Engineer: The target is the ethanolamine ammonia-lyase small subunit, with this sequence: MKLRTPARLGLGRAGARYKTMSMLRMRADHAAAQDSVFSHVDDAFVEKNGFVPVQTLCQNKDEYLTRPDRGRRFDEANQAIIKKTLGQNPKVVLAVGDGLSSAAIEANAVDCIQAAQAGLKTYGLESGPVLFIKYCRVGASDHIGELTGAEAVCLLVGERPGLVTAESMSAYLTYKPHIGIPESKRTVISNIHRQGTTAVEAGAHIAELIKTMLEKKASGIDLR

The starting minibinder is: RTLLEIVKEYLKEFYGYDDVDDVDYEEKQEDNIYTFIFEFEEGLVIAYVFLDENGNYSIDINQL

Predicted starting complex, target first:
């Protein structure tokens, strides 16, 4: 990836919450003119692939952008769905998170999940039903772990076409995620798209990593 | 390490942004949420750091 020299904003460091909301509003308005970047995954896609839909505390895109805390947690109704779907102490959870970019998810997630499930099966492991999480931040996996006692959680998240990468997907894998788990405990596979790590290759890597995480009872920095 | 240093390392490792001399905007929100905004030629990168009472942190990124 190319290195870039950052340009400075003309704004000072006072009232950062106020300034953060103002800047996010301005950038969100600009990005909304590019509807393809902010479109959500169609409900038909979720149903067609047998994913179980849930939603974070976020009610809309503006809340998702400005309230990152709400994109990491579920209300009581969605918590009940998660617990019913996954049961108690599942070994492997696969989830797909919809955030800023639906295109990356629609292009890559199904192939990646199918490859991961096939790989897991070769190791004598199975996932339960796959969650689909609307308005999803990475930290949503921590609440899922807290609710269920899940051992390994893999969350696929679509990345907006950014400053240095094409439209892509990332996988965040955590051993025994819980609220308060340090970011250093997450294992990340980034740059999942046709010209990077393909969805199928990423799925195979996810399965191998999950096996390793379960064997070593660790993820992120602790896997070394 | 400071939270800013942690964010810079995270952006380098997982997003490829390693030419960041300083943050363009930062704040502490309620509930120990820290916001860091970096402006690049093509857009903004916003990092949210969630810090708990034990000094553990997690990070969420917006690329706008």

Analyst: All structures and binding effects here are computed by a model, not measured.

Engineer: What happens when the binder takes Asp24 to Arg and Glu41 to Met?

Analyst: Predicted affinity falls, so the starting design remains the parent. Both positions are in loops: Asp24 only grazes the target's Ala7 and Arg8, and Glu41 has no steady partner. The variant cannot be placed with confidence. A positive charge near Arg8 may be unfavorable, but the mutations cannot be judged separately.

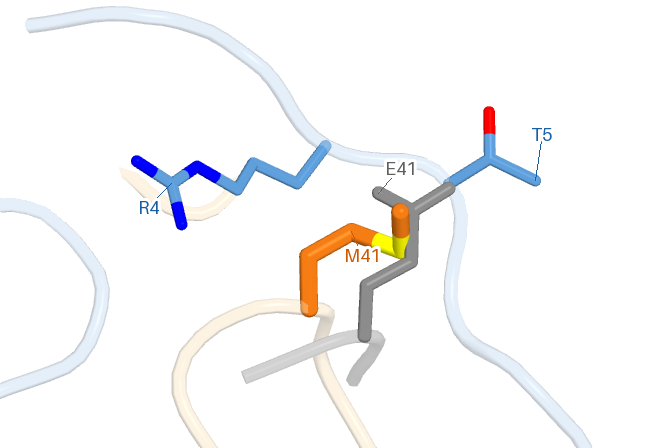
Glu41 to Met, overlaid on the parent's pose near Arg4 and Thr5, with the old side chain gray, the new one orange and target residues blue. Only one of the repeated predictions is pictured each time, with dashes for its possible hydrogen bonds; a bond that most other predictions lack is treated as absent in the text.

Engineer: And Asp60 to Glu, on the binder's fourth strand?

Analyst: Predicted binding is far stronger, and this becomes the parent. Asp60 already forms a salt bridge with the target's Arg72, rests against Arg137 and hydrogen bonds to the Val138 backbone. Glu keeps these, packs against Arg72 and Val138, and reaches the Gly139 backbone too. The binder's Ile61 gains a backbone hydrogen bond to Arg137, though its Glu39 leaves the target's Leu9. The extra methylene probably lets the carboxylate settle among more hydrogen bond donors.

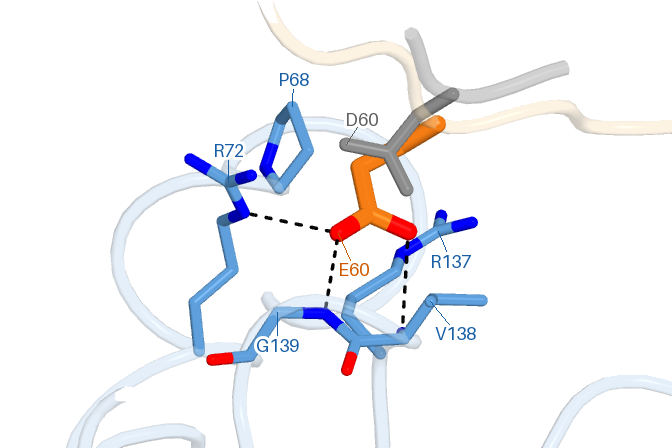
Asp60 to Glu, with the target's Arg72, Arg137, Val138 and Gly139.

Engineer: What about Phe14 to Asn with Asp19 to Glu?

Analyst: The pair ranks about level with the parent and is not kept. In the first helix, Asn14 lies against the target's Val188 as Phe does, and adds a backbone hydrogen bond to Ser190. Loop position 19 goes from no stable contact to brushing the target's Leu3, while the binder's Tyr17 loses its packing on Leu163. An aromatic ring seems dispensable at 14.

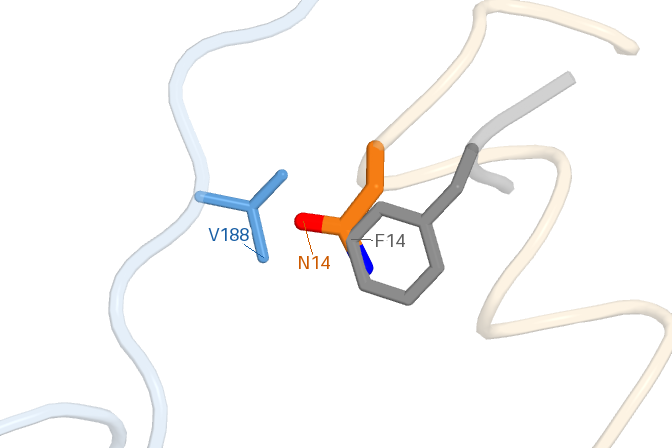
Phe14 to Asn, beside the target's Val188.

Engineer: Suppose the next step is Leu44 to Gly.

Analyst: It ranks far worse and is discarded. Leu44, on the third strand, lies against the target's Arg27. With Gly the binder adopts a different pose, in which this position barely reaches Glu183. Glycine offers no side chain for packing and favors strands poorly, so the damage may involve the binder's own fold.

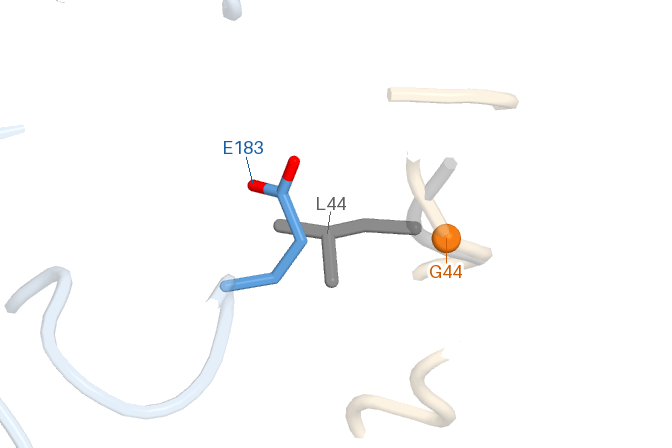
Leu44 to Gly near the target's Glu183, with the old binder overlaid on the new pose.

Engineer: How does Ser58 to Ala compare?

Analyst: Predicted affinity is essentially unchanged, and the parent stays. Ser58, on the fourth strand, hydrogen bonds to the target's Arg72, whereas Ala only skims Arg72, Ile181 and Glu183. The hydroxyl appears to add little, perhaps because the binder's Glu60 already engages that arginine.

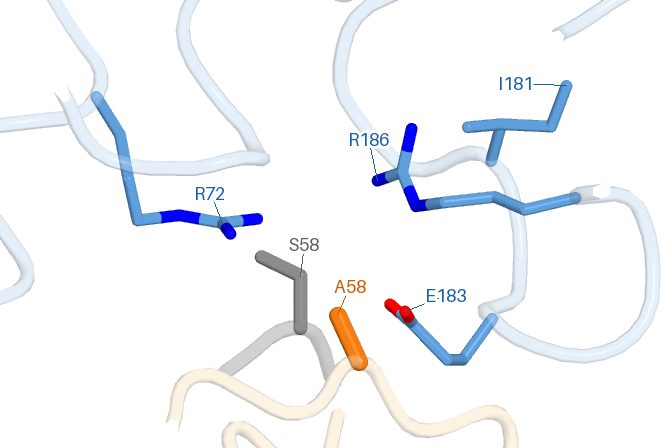
Ser58 to Ala, among the target's Arg72, Ile181, Glu183 and Arg186.

Engineer: What does Glu60 to Lys do?

Analyst: Predicted affinity falls sharply, so Glu stays. No reliable pose emerges. Glu60 pairs with the target's Arg72 and accepts hydrogen bonds from the backbone of Val138 and Gly139. Lysine cannot accept those bonds, and it would bring a positive charge beside Arg72 and Arg137, which probably repel it.

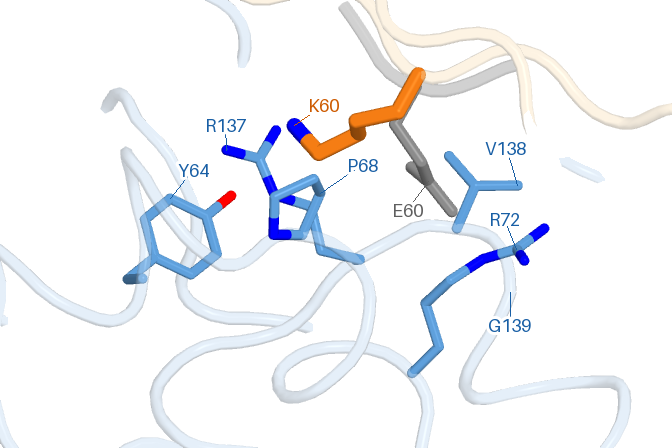
Glu60 to Lys, overlaid on the parent's pose by the target's Arg72, Arg137, Val138 and Gly139.

Engineer: And Tyr48 to His together with Gln63 to Asp?

Analyst: This step ranks far worse and is dropped. In the parent, third-strand Tyr48 packs against the target's Pro68 and hydrogen bonds to the Leu65 backbone, while fourth-strand Gln63 bonds to the backbone of Arg160 and Gly162. The variant's placement is uncertain. His offers a smaller, more polar ring, and Asp is shorter than Gln and cannot donate hydrogen bonds, so either could be responsible.

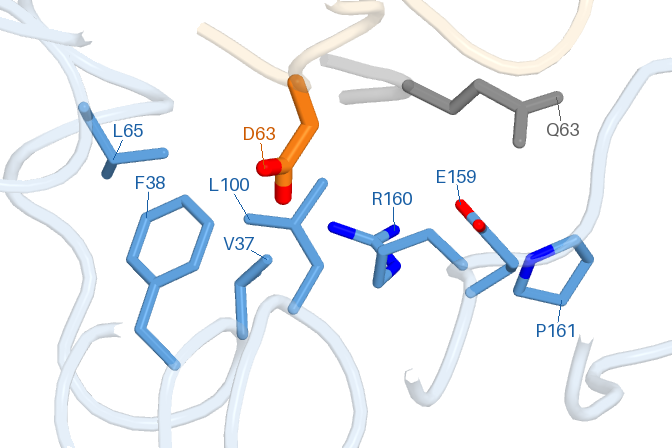
Gln63 to Asp, overlaid on the parent's pose near the target's Glu159, Arg160 and Pro161.

Engineer: What comes of Asp18 to Ser and Leu64 to Ile?

Analyst: Predicted binding is about the same, and neither is kept. Loop position 18 has no lasting contact with either side chain. At the binder's C terminus, Leu64 touches the target's Phe38, while Ile, in a shifted pose, meets Ala28 and Ala31. Trading one hydrophobic contact for another seems to bring no net benefit.

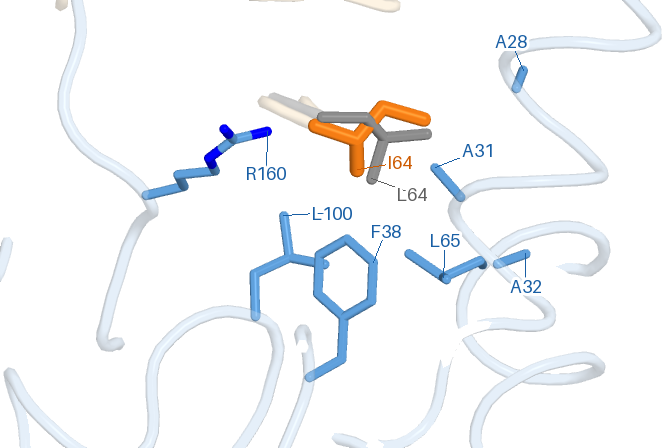
Leu64 to Ile, with the target's Ala28, Ala31 and Phe38.

Engineer: How about Asp24 to Pro with Tyr48 to Phe?

Analyst: Predicted affinity rises, and both mutations enter the parent. The pose shifts. Asp24 has a salt bridge to the target's Arg8 in the outgoing parent, but Pro barely touches it. Phe48 keeps the packing on Pro68 and gives up the hydrogen bond to the Leu65 backbone. Those losses do not explain a gain. Proline may stiffen its loop, or Phe may suit the nonpolar contact better, but neither can be credited alone.

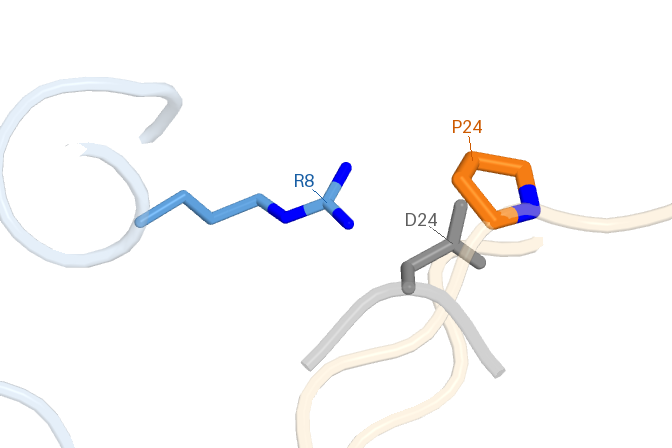
Asp24 to Pro near the target's Arg8, with the old binder overlaid on the new pose.

Engineer: What if Glu60 to Gln comes with Asn62 to Asp?

Analyst: Predicted binding is much weaker, with no trustworthy pose, and the parent holds. Gln retains the length of Glu60 but loses the charge that pairs with the target's Arg72. Asn62, on the same strand, hydrogen bonds to Arg137 and the Leu65 backbone, and Asp lacks its donor amide. Moving the negative charge along the strand apparently does not substitute, although either mutation could account for the drop.

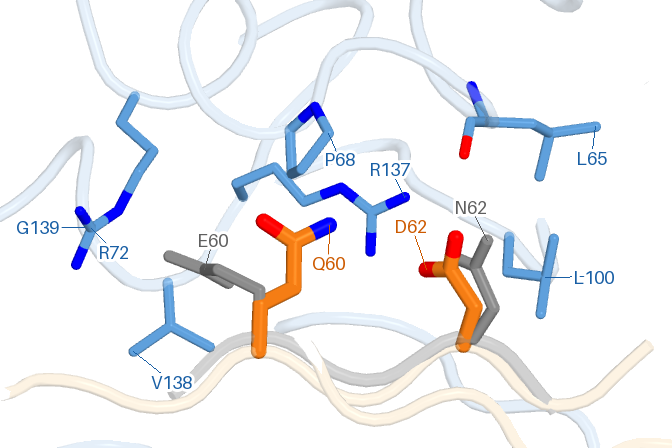
Glu60 to Gln and Asn62 to Asp, overlaid on the parent's pose by the target's Leu65, Arg72 and Arg137.

Engineer: And Asp19 to Ser alongside Leu64 to Ile?

Analyst: The ranking hardly moves, so the parent is unchanged. Neither Asp nor Ser at loop position 19 holds a target contact. Leu64 rests on the target's Arg27 in this parent, and Ile does likewise despite a shift in pose. The two similar side chains look interchangeable here.

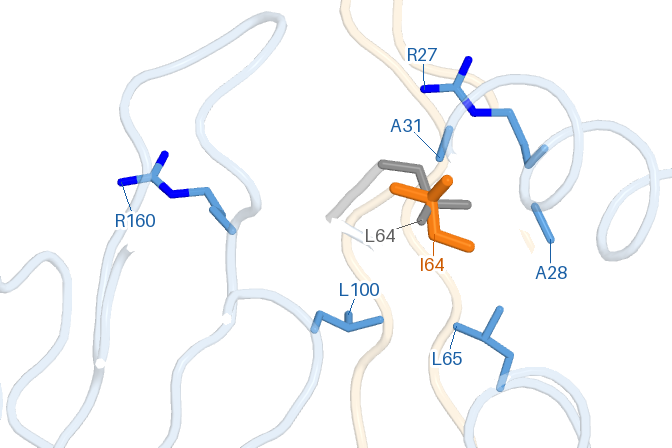
Leu64 to Ile, near the target's Arg27, Ala28 and Ala31.

Engineer: What is the effect of Glu30 to Trp?

Analyst: There is no real change in predicted affinity, and it is not adopted. Glu30, on the first strand, packs and forms a salt bridge with the target's Arg17. The pose adjusts, and Trp lies against Arg67 and Asp69 instead. The new packing may simply offset the lost ion pair.

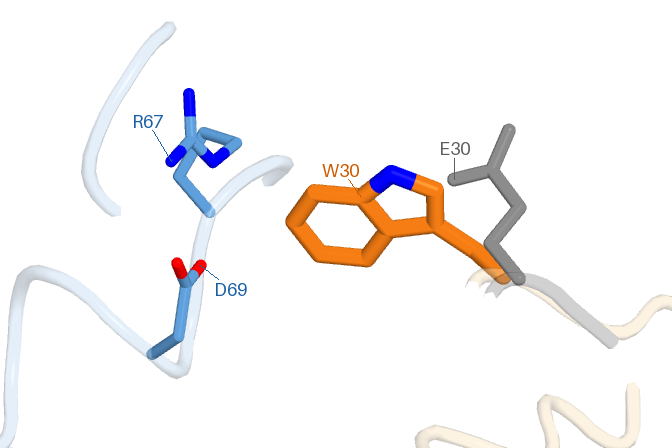
Glu30 to Trp by the target's Arg67 and Asp69, with the old binder overlaid on the new pose.

Engineer: What about Ile59 to Asn and Leu64 to Lys?

Analyst: Together they rank far worse and are left behind. Ile59 packs against the target's Glu183 and hydrogen bonds to it through its own backbone, while Leu64 leans on Arg27. The model finds no dependable placement for the variant. Asn favors strands less than Ile and may disturb that backbone bond, and Lys could be repelled by Arg27. Their shares of the loss are unknown.

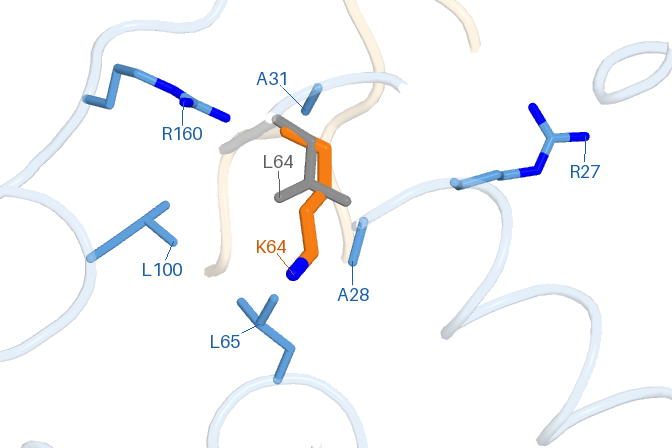
Leu64 to Lys, overlaid on the parent's pose near the target's Arg27, Ala28 and Ala31.

Engineer: How does Phe14 to Leu fare?

Analyst: Predicted binding is stronger, making this the new parent. In the outgoing parent Phe14 packs on the target's Val188 and makes a backbone hydrogen bond to Ser190. Leu does both as well, so the contacts alone do not explain the gain. The pose shifts, and a smaller, still hydrophobic side chain may seat the helix more comfortably.

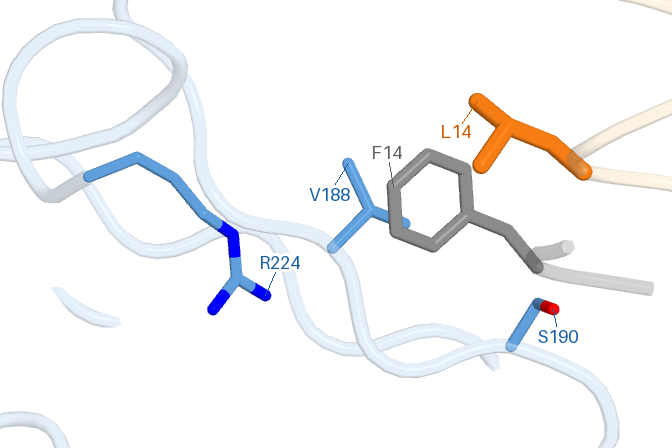
Phe14 to Leu, with the target's Val188, Ser190 and Arg224.

Engineer: And Lys28 to Tyr with Glu30 to Trp?

Analyst: They rank about even with the parent, which stays. Neither first-strand position has a steady contact in this parent. In a shifted pose, Tyr28 packs against the target's Thr20 and Met23, and Trp30 against Arg17, Thr20 and Arg67. The binder's Ile46 also picks up the target's Leu24. Extra contact along this edge does not translate into higher predicted affinity.

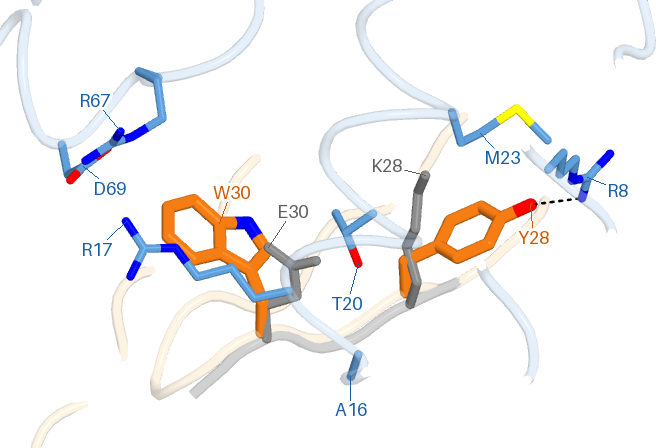
Lys28 to Tyr and Glu30 to Trp near the target's Arg17, Thr20, Met23 and Arg67, with the old binder overlaid on the new pose.

Engineer: What happens with Asp22 to Ala and Glu60 to Asn?

Analyst: Predicted affinity falls steeply, and both are set aside. The binder has no well-defined pose. Asp22, in a loop, scarcely touches the target's Gly10, whereas Glu60 ties together Arg72, Val138 and Gly139. Asn is both shorter and neutral, making it the likelier cause, in line with the Lys and Gln variants, though it is not isolated here.

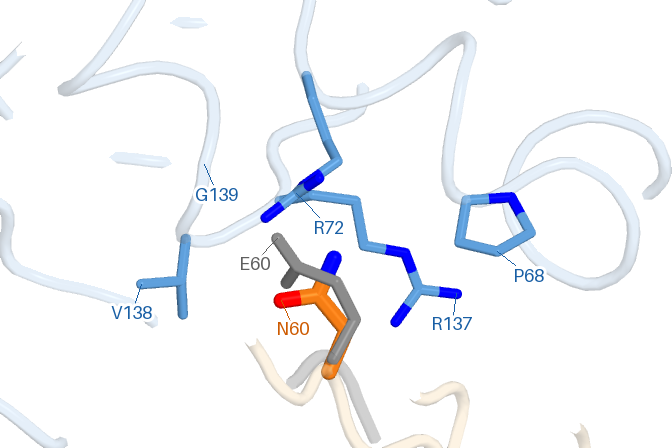
Glu60 to Asn, overlaid on the parent's pose by the target's Arg72, Arg137, Val138 and Gly139.

Engineer: What about Glu41 to Asn with Phe50 to Val?

Analyst: The variant ranks far worse, so the parent stands. Loop position 41 has no stable partner either way. Phe50, on the third strand, covers the target's Pro68, Asp69 and Arg72, which Val barely reaches. As the pose shifts, the binder loses its Tyr10 hydrogen bond to Glu183 and the packing of Tyr15 on Glu159 and Asn56 on Pro182. Its Glu30 gains a salt bridge to Arg17 and its Ile46 meets Leu24, apparently without compensating. Losing the ring is the more plausible cause.

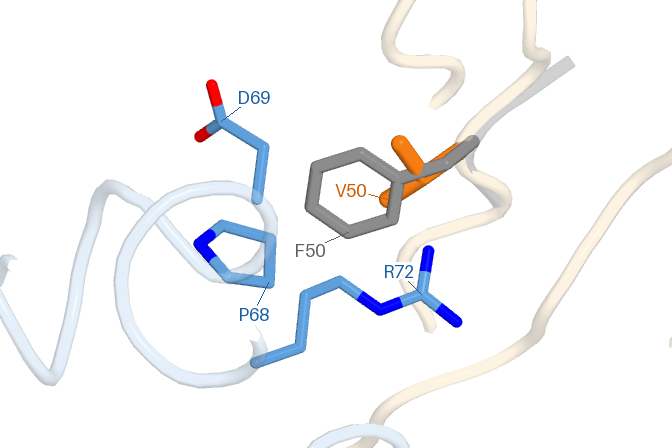
Phe50 to Val by the target's Pro68, Asp69 and Arg72, with the old binder overlaid on the new pose.

Engineer: And Leu44 to Trp with Ser58 to Ala?

Analyst: Predicted binding stays about level, and neither is carried forward. Leu44 has no steady contact in this parent, while Trp reaches the target's Met23 and Arg27. Ala58 again gives up the hydrogen bond to Arg72. With the pose shifted, the binder's Ile46 gains packing on Leu24 and its Tyr10 loses the bond to Glu183. Position 44 seems to tolerate bulk much better than it tolerates glycine.

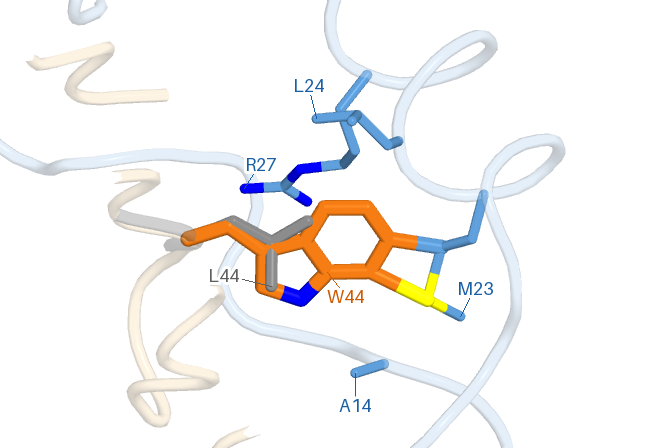
Leu44 to Trp near the target's Met23, Leu24 and Arg27, with the old binder overlaid on the new pose.

Engineer: Which design comes out best overall?

Analyst: The one carrying Phe14 to Leu, Asp24 to Pro, Tyr48 to Phe and Asp60 to Glu. It ranks far better than the start, and its predicted interface is confident. Its sequence is: RTLLEIVKEYLKELYGYDDVDDVPYEEKQEDNIYTFIFEFEEGLVIAFVFLDENGNYSIEINQL

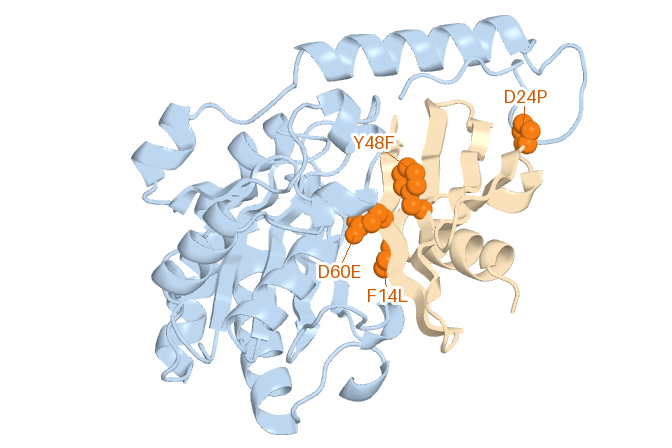
The final complex, with the target pale blue, the binder pale orange and side chains that differ from the start as orange spheres.

Engineer: So what does this target want from a binder?

Analyst: The predictions favor, above all, Glu at binder position 60, with the charge to pair with the target's Arg72 and the reach to meet the Val138 and Gly139 backbone. The rest of that strand supports it: Tyr57 and Ile59 make backbone hydrogen bonds to the target's Glu183, and Ile61 and Asn62 bond to Arg137.

They also favor Phe at binder positions 48 and 50 over the target's Pro68, and Leu at 14 against Val188, with the helix's Tyr10 and Tyr15 bonding to the target's Glu183 and Tyr172. Pro24 belongs to the best design, though its benefit is inseparable from that of Phe48.

The model disfavors Lys at 60 and Gly at 44. Neutral amides at 60, Val at 50, and the pairings of His48 with Asp63 and Asn59 with Lys64 also look best avoided, though each appears only in a double mutant. The hydroxyl at 58, loop positions 18 and 19, and added aromatic bulk at 28, 30 or 44 seem to matter little to predicted affinity.